Researcher: The target is the Sensory box family protein from Streptococcus, possibly just one domain of it.

Target sequence: MKNERIQILKEILLKLHLGASPESVQEDFNNHLPMEITFVNKDNLFQYYNDFAPTEEMIFKRTPSQVGRQVELCHPPKVLEKVKSVIEQLRSGQKEEVTMWFKSERLNKFVHVTYKAVHDQNNEFQGVLEYVQDIQPYRDITSDFKRDID

Starting minibinder: NKKKEELKKKVKEKSLIFFALLKIFYGVDVDDVDVSDIDAKSDEEFETKLRIKTLEKVLKKLS

Co-folded model of the target and the binder:
């Protein structure tokens, strides 16, 4: 995990030194984070997701057709009120971060979700960054420690 | 230098998600990256050098 992240950063740095565009390597960086990342902008539009895994393997299935749609259209009706409440708490500044988790019956995995407010240089709200992790491997840890071994 | 700081603001806003991720997961804030020594002939070159400098700071923290 740590060694893989260092190697990815070194590869990204090499590409940048060789003249690769910032945008072309940014997507590589986002896709090597061990999580599903989404961004909903200040107008409540689903603006971005990373290509972390094939759609059929995603914890929350995302498709290119969702980009640019209202966030309400990208969520099942039964979770929509909670999603709207989270977004409003972050937009209003009531909270800077909201976390939630659940056991996914479809995946048989414990899923952890974080929503974070993102602000620009003028401290103006620009949207909500969401990142989703499969934390089942962490819940399966039974020993007191493991050290990194190269 | 005022012009370099304005360019840094533009790059941060252009790539808001990228810099937010660096701050969240690596604890590196692009606002803390010194741009006074960046010598660039275009806005694109400045952006590339800023990203390089920021990622080098991340790599140093991981080392």
């Amino acid at each position: 995990m740590k060694n893989e992240r260092i190697q990815i950063l070194k590869e990204i740095l090499l590409k940048l030194h060789l003249g690769a565009s910032p945008e072309s390597v940014q997507e590589d960086f986002n896709n090597h984070l061990p999580m599903e990342i989404t961004f909903v902008n200040k107008d409540n539009l689903f603006q971005y997701y990373n290509d972390f895994a094939p759609t059929e393997e995603m914890i929350f299935k995302r498709t290119p057709s969702q980009v640019g749609r209202q966030v309400e259209l990208c969520h099942p009706p039964k979770v929509l009120e909670k999603v709207k409440s989270v977004i409003e708490q972050l937009r209003s500044g009531q909270k800077e971060e909201v976390t939630m988790w659940f056991k996914s019956e479809r995946l048989n995995k414990f899923v952890h979700v974080t929503y974070k407010a993102v602000h620009d240089q003028n401290n103006e709200f620009q949207g909500v960054l969401e990142y989703v992790q499969d934390i089942q491997p962490y819940r399966d840890i039974t020993s007191d420690f493991k050290r990194d071994i190269d | 230098n005022k012009k370099k700081e304005e360019l840094k603001k533009k790059v941060k806003e252009k790539s808001l998600i990228f810099f937010a991720l660096l701050k969240i997961f690596y604890g590196v804030d692009v606002d803390d990256v010194d741009v006074s020594d960046i010598d660039a002939k275009s806005d694109e070159e400045f952006e590339t050098k800023l990203r390089i400098k920021t990622l080098e700071k991340v790599l140093k923290k991981l080392s």

Modeller: The structures and binding effects here are computed predictions, and experiments might show something different.

Researcher: Tell me whether the mutant with E13N, L21Y and I24A gains or loses affinity for the target.

Modeller: It loses a great deal of predicted affinity, and the model cannot place it reliably. In the starting binder, Leu21 and Ile24 sit on helix 2, the former against the target's Phe29, Leu33, Ile37 and Leu129, the latter against Lys116 and Tyr131. Tyrosine may crowd that greasy patch while alanine leaves a gap, but neither effect is separable from E13N in helix 1. The starting design remains the running best.

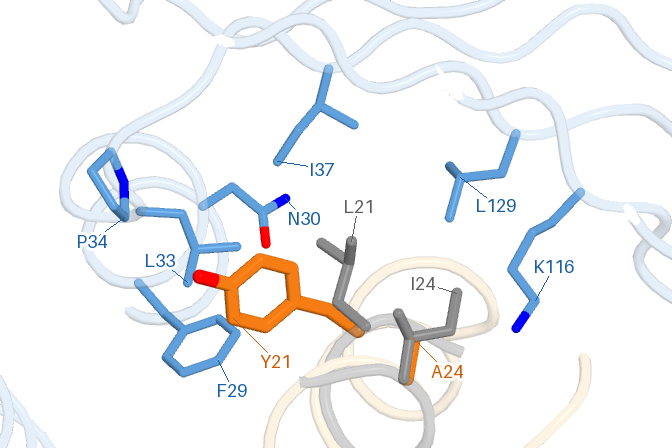
L21Y and I24A overlaid on the starting pose near target Phe29, Leu33, Ile37 and Lys116, with old side chains gray, new ones orange and target residues blue. Throughout, dashed lines are the polar contacts of just the one model drawn; a bond that most other predictions lack is treated as absent in the text.

Researcher: Rank V11I against the running best: which is predicted to bind more strongly?

Modeller: The mutant appears stronger and becomes the running best. Neither valine nor isoleucine at this helix 1 position keeps contact with the target, but the binder's Glu13 now packs against and hydrogen-bonds to target Gln121. Perhaps the larger side chain adjusts how the helix sits.

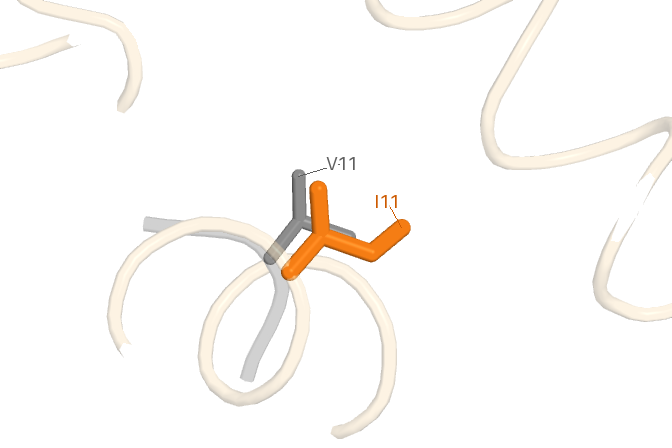
V11I, with no target residue near enough to be drawn.

Researcher: With D31Y and S63Q, does the binder still hold onto the target as well as before?

Modeller: Yes, and the model expects it to hold better, so both edits carry forward. Binder Asp31, in a loop, had no lasting contact, whereas tyrosine reaches the target's Asp120 and Gln121. The binder's last residue goes from grazing target Lys2 to grazing Lys10. Binder Lys9 and Glu13 leave Gln121, with Glu13 turning to target Phe39 and Asn41. The added aromatic surface may help, though neither edit is isolated.

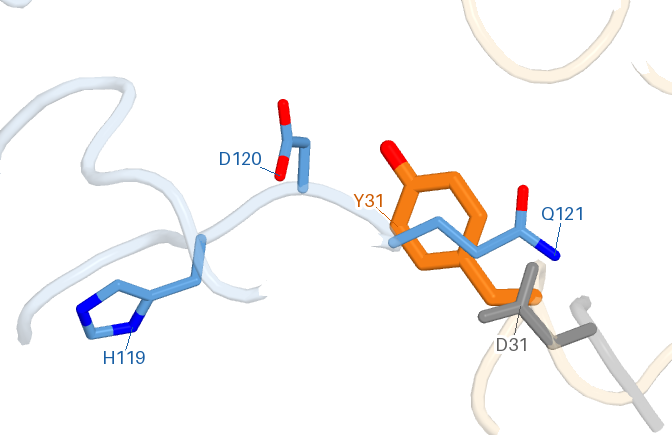
D31Y beside target His119, Asp120 and Gln121.

Researcher: Briefly: L16I with R51F, and binding?

Modeller: The pair improves predicted binding, giving a new running best. On binder helix 2, Ile16 keeps leucine's contact with target Gln126 and adds Phe39 and Val118. On helix 3, Phe51 gives up arginine's hydrogen bond to target Gln26 but packs against Pro22, Val25 and Gln26. Binder Phe18 also picks up Gln26, while Glu13 loses Phe39 and Asn41. Broader nonpolar packing plausibly outweighs the lost hydrogen bonds.

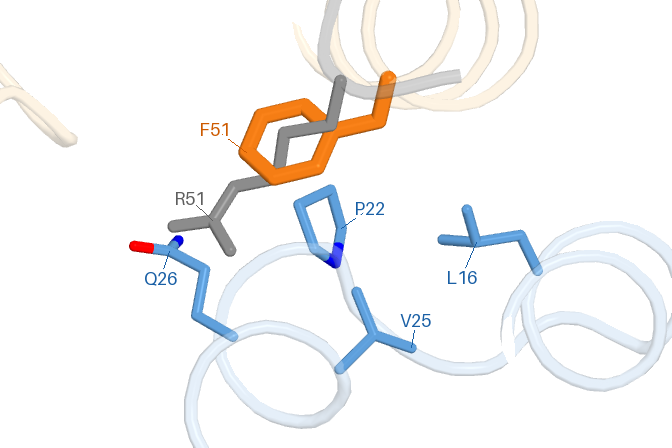
R51F among target Leu16, Pro22, Val25 and Gln26.

Researcher: What's the binding outcome of E13K?

Modeller: No meaningful shift is predicted, so Glu13 stays. This binder residue lies near the target's Asp120, which carries the same negative charge. Lysine removes that pairing but only brushes target Gln126, with no salt bridge. The repulsion probably costs little.

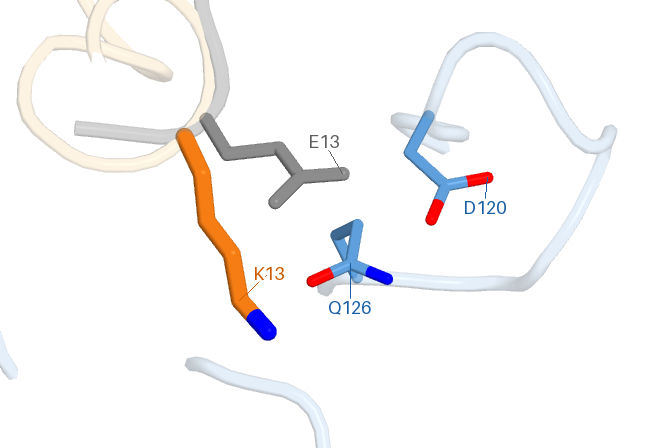
E13K near target Asp120 and Gln126.

Researcher: Does the mutant with E13A and L21T gain or lose affinity?

Modeller: It loses predicted affinity heavily and is dropped. Binder Ala13 makes no lasting contact. Thr21 keeps only target Leu33, losing Phe29, Ile37 and Leu129. Binder Ile16 also slips off target Phe39, and Glu47 off Pro22. Since position 13 tolerates even a charge reversal, I suspect threonine, which is short and polar for such a hydrophobic site.

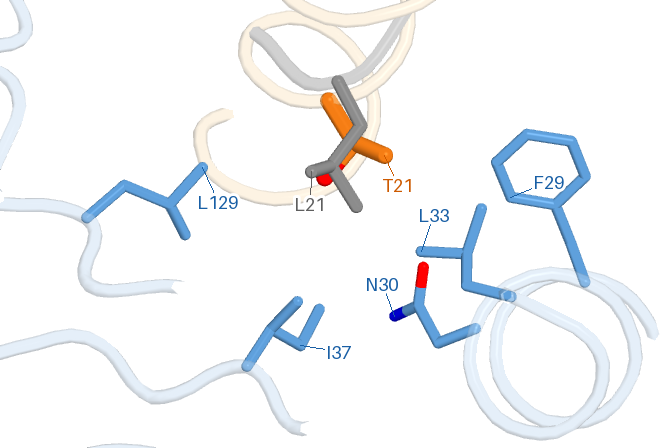
L21T with target Phe29, Leu33, Ile37 and Leu129.

Researcher: Rank the combination of L21M, L55V and L62E against the running best.

Modeller: The running best binds much more strongly in the model, and stays. Binder Met21 keeps target Ile37 and Leu129 but loses Phe29 and Leu33. On helix 3, Val55 retains target Leu13 and, along with Val58, picks up Leu9. Glu62 still touches target Ile6 and adds a salt bridge to Lys2. Flexible methionine may fill leucine's site poorly, but the other edits could share the blame.

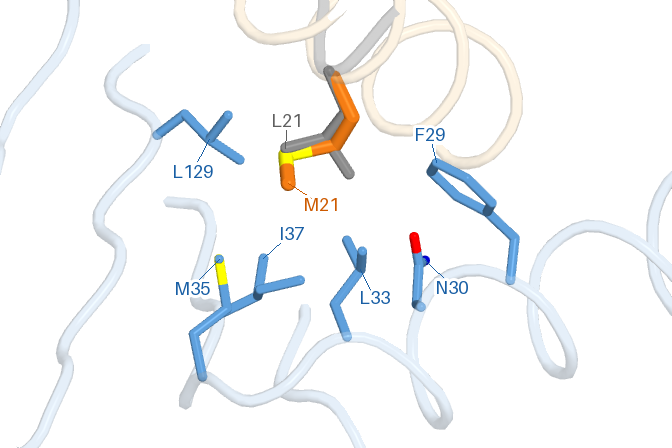
L21M with target Phe29, Leu33, Ile37 and Leu129.

Researcher: Does the Y26W mutant hold on as well as before?

Modeller: No, it is predicted to hold less well, so Tyr26 stays on binder helix 2. Both rings lie against the target's Arg5 and Phe29, so the contacts don't explain the drop. Tryptophan's bulk or its lack of a hydroxyl might matter.

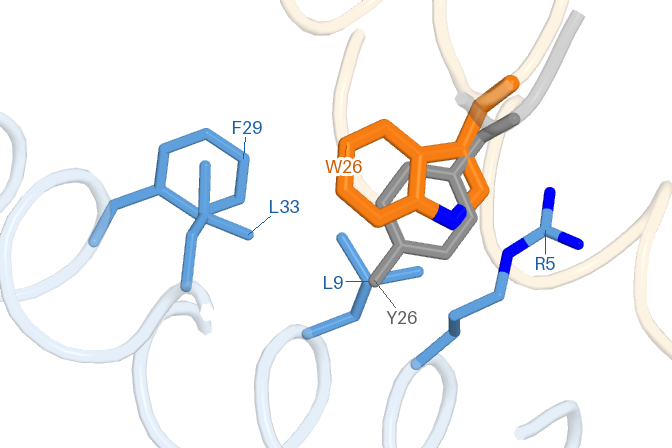
Y26W beside target Arg5, Leu9, Phe29 and Leu33.

Researcher: Briefly: I17N, L21F and Q63S, and binding?

Modeller: Together they impair predicted binding, and none is kept. On binder helix 2, Asn17 still meets target Phe39 and Tyr48, but sets a polar amide against rings that probably suit isoleucine better. Phe21 keeps target Phe29, Leu33 and Ile37 while exchanging Leu129 for Met35. Ser63 loses glutamine's faint touch on target Ile6 and Lys10. Either helix 2 edit could be responsible.

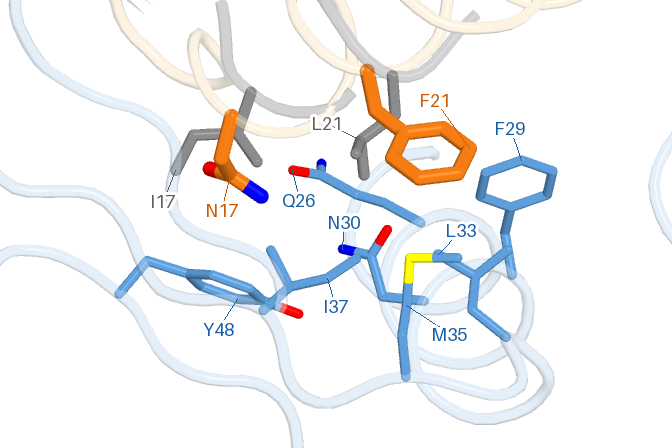
L21F and I17N near target Phe29, Leu33, Met35, Ile37 and Tyr48.

Researcher: What's the binding outcome of S15Y?

Modeller: The prediction hardly moves, and the running best keeps serine. Ser15, in the loop before binder helix 2, hydrogen-bonds to target Gln26. Tyrosine instead lies against Pro22, Glu23 and Gln26, so the new packing seems roughly to repay the lost bond.

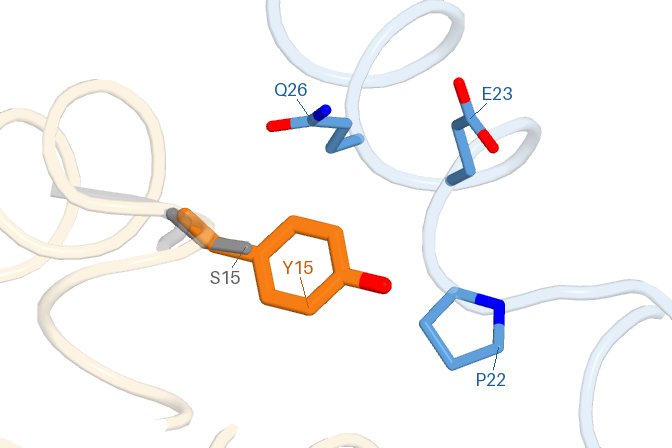
S15Y with target Pro22, Glu23 and Gln26.

Researcher: Tell me whether F25I with L62E gains or loses affinity.

Modeller: Neither; predicted affinity is about the same, and the pair is not adopted. On binder helix 2, Ile25 keeps target Met35, swaps Tyr131 for Leu33 and makes a backbone hydrogen bond with Arg5. Glu62 gives up target Ile6 for a salt bridge to Arg5 and a backbone hydrogen bond with Lys2. Binder Val58 gains target Leu9. These trades may cancel, which also suggests L62E was not the main problem earlier.

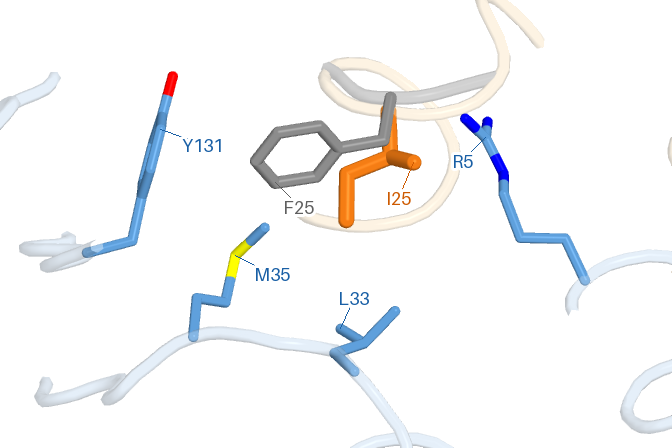
F25I among target Arg5, Leu33, Met35 and Tyr131.

Researcher: Which binds more strongly, the mutant with E13N, F18L and F25K or the running best?

Modeller: The running best, by a wide predicted margin, so it stays. The mutant has no dependable binding pose. On binder helix 2, Phe18 normally covers target Gln26 and Phe29, and Phe25 covers Met35 and Tyr131. Shrinking one ring and replacing the other with a charge probably undermines that nonpolar face, though no edit is isolated.

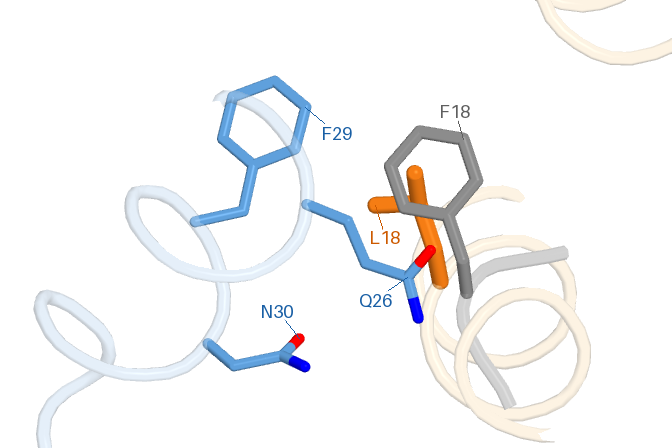
F18L near target Gln26, Phe29 and Asn30.

Researcher: With F18Y and Y26F, does it still hold on as well?

Modeller: No, its predicted hold is far weaker, and both are discarded. Binder Tyr18 meets target Gln26 and Phe29 just as phenylalanine did, while Phe26 keeps Phe29 but loses Arg5. Those small changes don't account for so large a fall. The added hydroxyl may be awkward to bury, or the removed one may be useful.

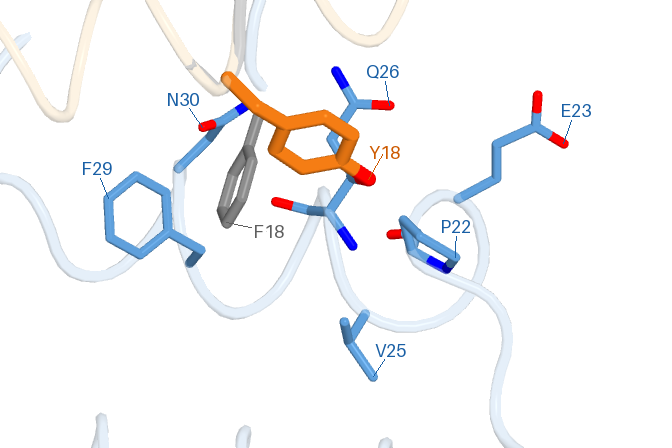
F18Y with target Pro22, Val25, Gln26 and Phe29.

Researcher: Briefly: E56H and binding?

Modeller: Essentially no predicted effect, so Glu56 stays. Either side chain on binder helix 3 rests against target Leu13, which suggests the charge matters little here. Binder Ile16 loses target Phe39 without evident cost.

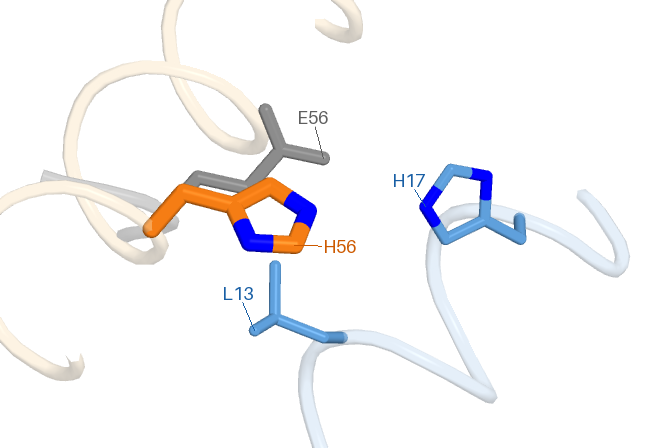
E56H beside target Leu13 and His17.

Researcher: What's the binding outcome of I17V, Y31D and F51M?

Modeller: A predicted improvement, and this becomes the running best. Binder Val17 keeps target Phe39 and Tyr48 and gains Leu129, which binder Leu21 relinquishes. Met51 keeps target Pro22, Val25 and Gln26 and also reaches Leu16. Binder Glu44 now touches target Pro22, and Glu47 hydrogen-bonds to Gln26. The restored Asp31 loses tyrosine's hydrogen bond to target Gln121 and only skims that residue, so the ring appears dispensable. A closer nonpolar fit at 17 or 51 may explain the gain.

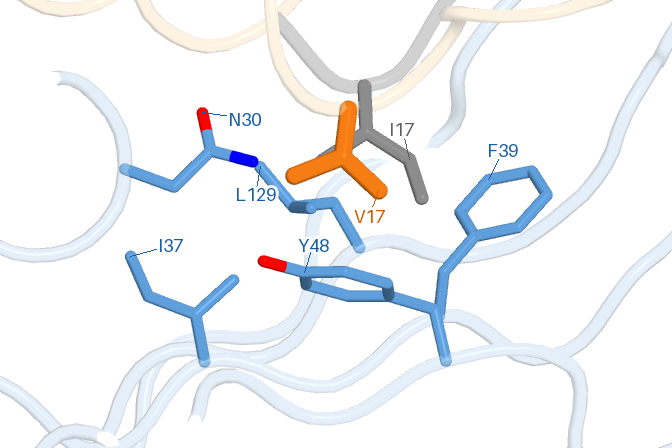
I17V among target Ile37, Phe39, Tyr48 and Leu129.

Researcher: Does the S15L mutant gain or lose affinity?

Modeller: It loses predicted affinity, so Ser15 stays. Leucine touches target Gln26 but cannot make serine's hydrogen bond. Binder Glu47 and Met51 also lose Gln26, and Lys9 leaves target Gln121. Tyrosine gave up serine's bond without penalty, so I infer that leucine offers too little packing in return, or disturbs its neighbours.

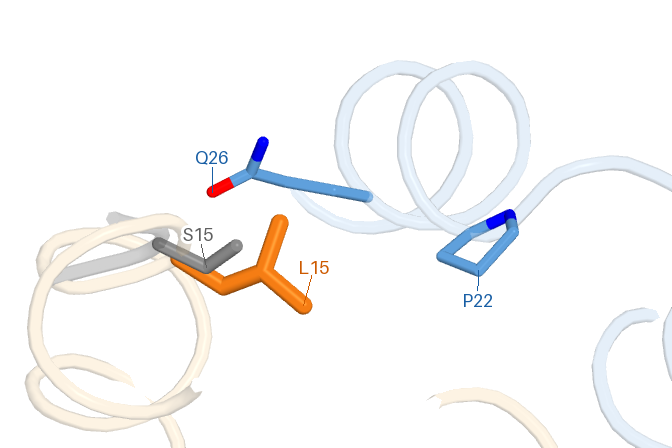
S15L beside target Pro22 and Gln26.

Researcher: Rank L59V against the running best.

Modeller: They look equivalent in the model, and leucine stays. On binder helix 3, the shorter valine keeps target Leu9 and Lys10 but no longer reaches Ile6. That contact seems expendable, perhaps because binder Leu62 also covers Ile6.

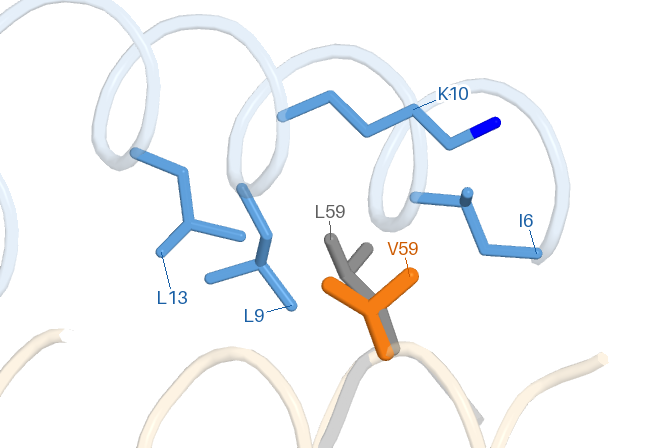
L59V with target Ile6, Leu9, Lys10 and Leu13.

Researcher: With S15Y, I16S and V17D, does the binder hold on as well as before?

Modeller: No, it is predicted to hold far less well, with no trustworthy pose, so none is kept. Binder Ile16 and Val17 normally cover target Phe39, Tyr48, Val118, Gln126 and Leu129. S15Y was neutral alone in an earlier design, so the likelier cause is putting a small polar residue and a charge on this largely hydrophobic surface.

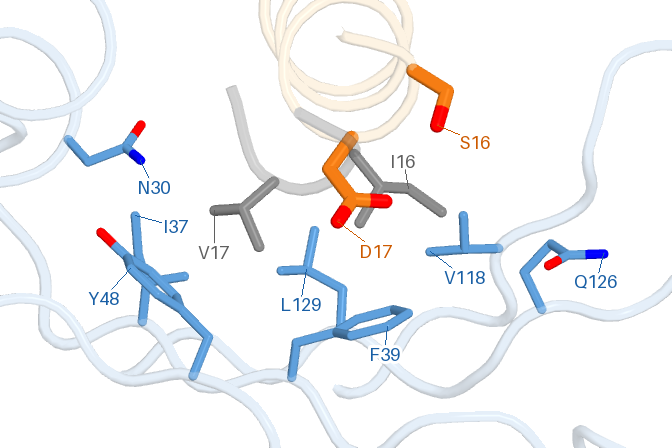
V17D and I16S near target Phe39, Tyr48, Val118, Gln126 and Leu129.

Researcher: Which design is best overall?

Modeller: The one carrying V11I, L16I, I17V, R51M and S63Q relative to the start. It is predicted to bind far better than the starting design, with a confidently modelled interface.

Final sequence: NKKKEELKKKIKEKSIVFFALLKIFYGVDVDDVDVSDIDAKSDEEFETKLMIKTLEKVLKKLQ

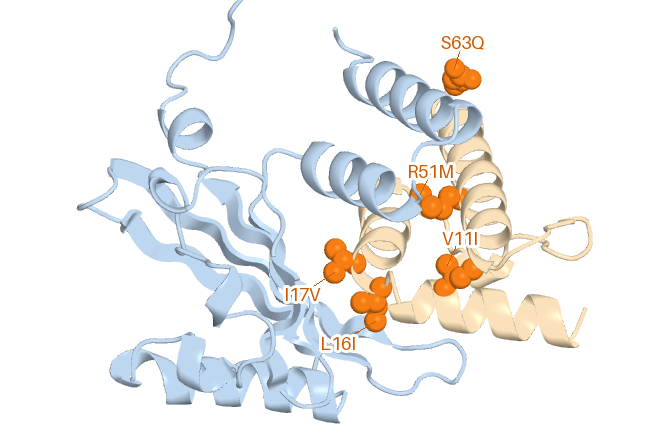
The whole final complex, with the target pale blue, the binder pale orange and side chains that differ from the start as orange spheres.

Researcher: What does this target want from a binder?

Modeller: The predictions favor a nonpolar face on binder helix 2. That means branched aliphatic residues at 16 and 17 against target Phe39, Tyr48 and Val118, and leucine at 21 against Phe29 and Ile37. Binder Phe18 and Tyr26 also meet target Phe29, with Tyr26 hydrogen-bonding to His32 in the final model. Hydrophobic residues at binder 24 and 25 cover target Tyr131.

On helix 3, they favor a nonpolar residue such as methionine at 51, against target Leu16, Pro22 and Val25, while binder Ile52, Leu55 and Leu59 line the target helix bearing Leu9 and Leu13. Binder Ser15 and Glu47 supply hydrogen bonds to target Gln26, and Ile11 appears to help indirectly. Binder positions 13, 56 and 59 tolerate some change.

The predictions argue against leucine at 15, tryptophan at 26, and F18Y together with Y26F. They also disfavor polar or charged residues at 16, 17 and 25, and replacing Leu21, although that evidence comes entirely from mutants with several edits.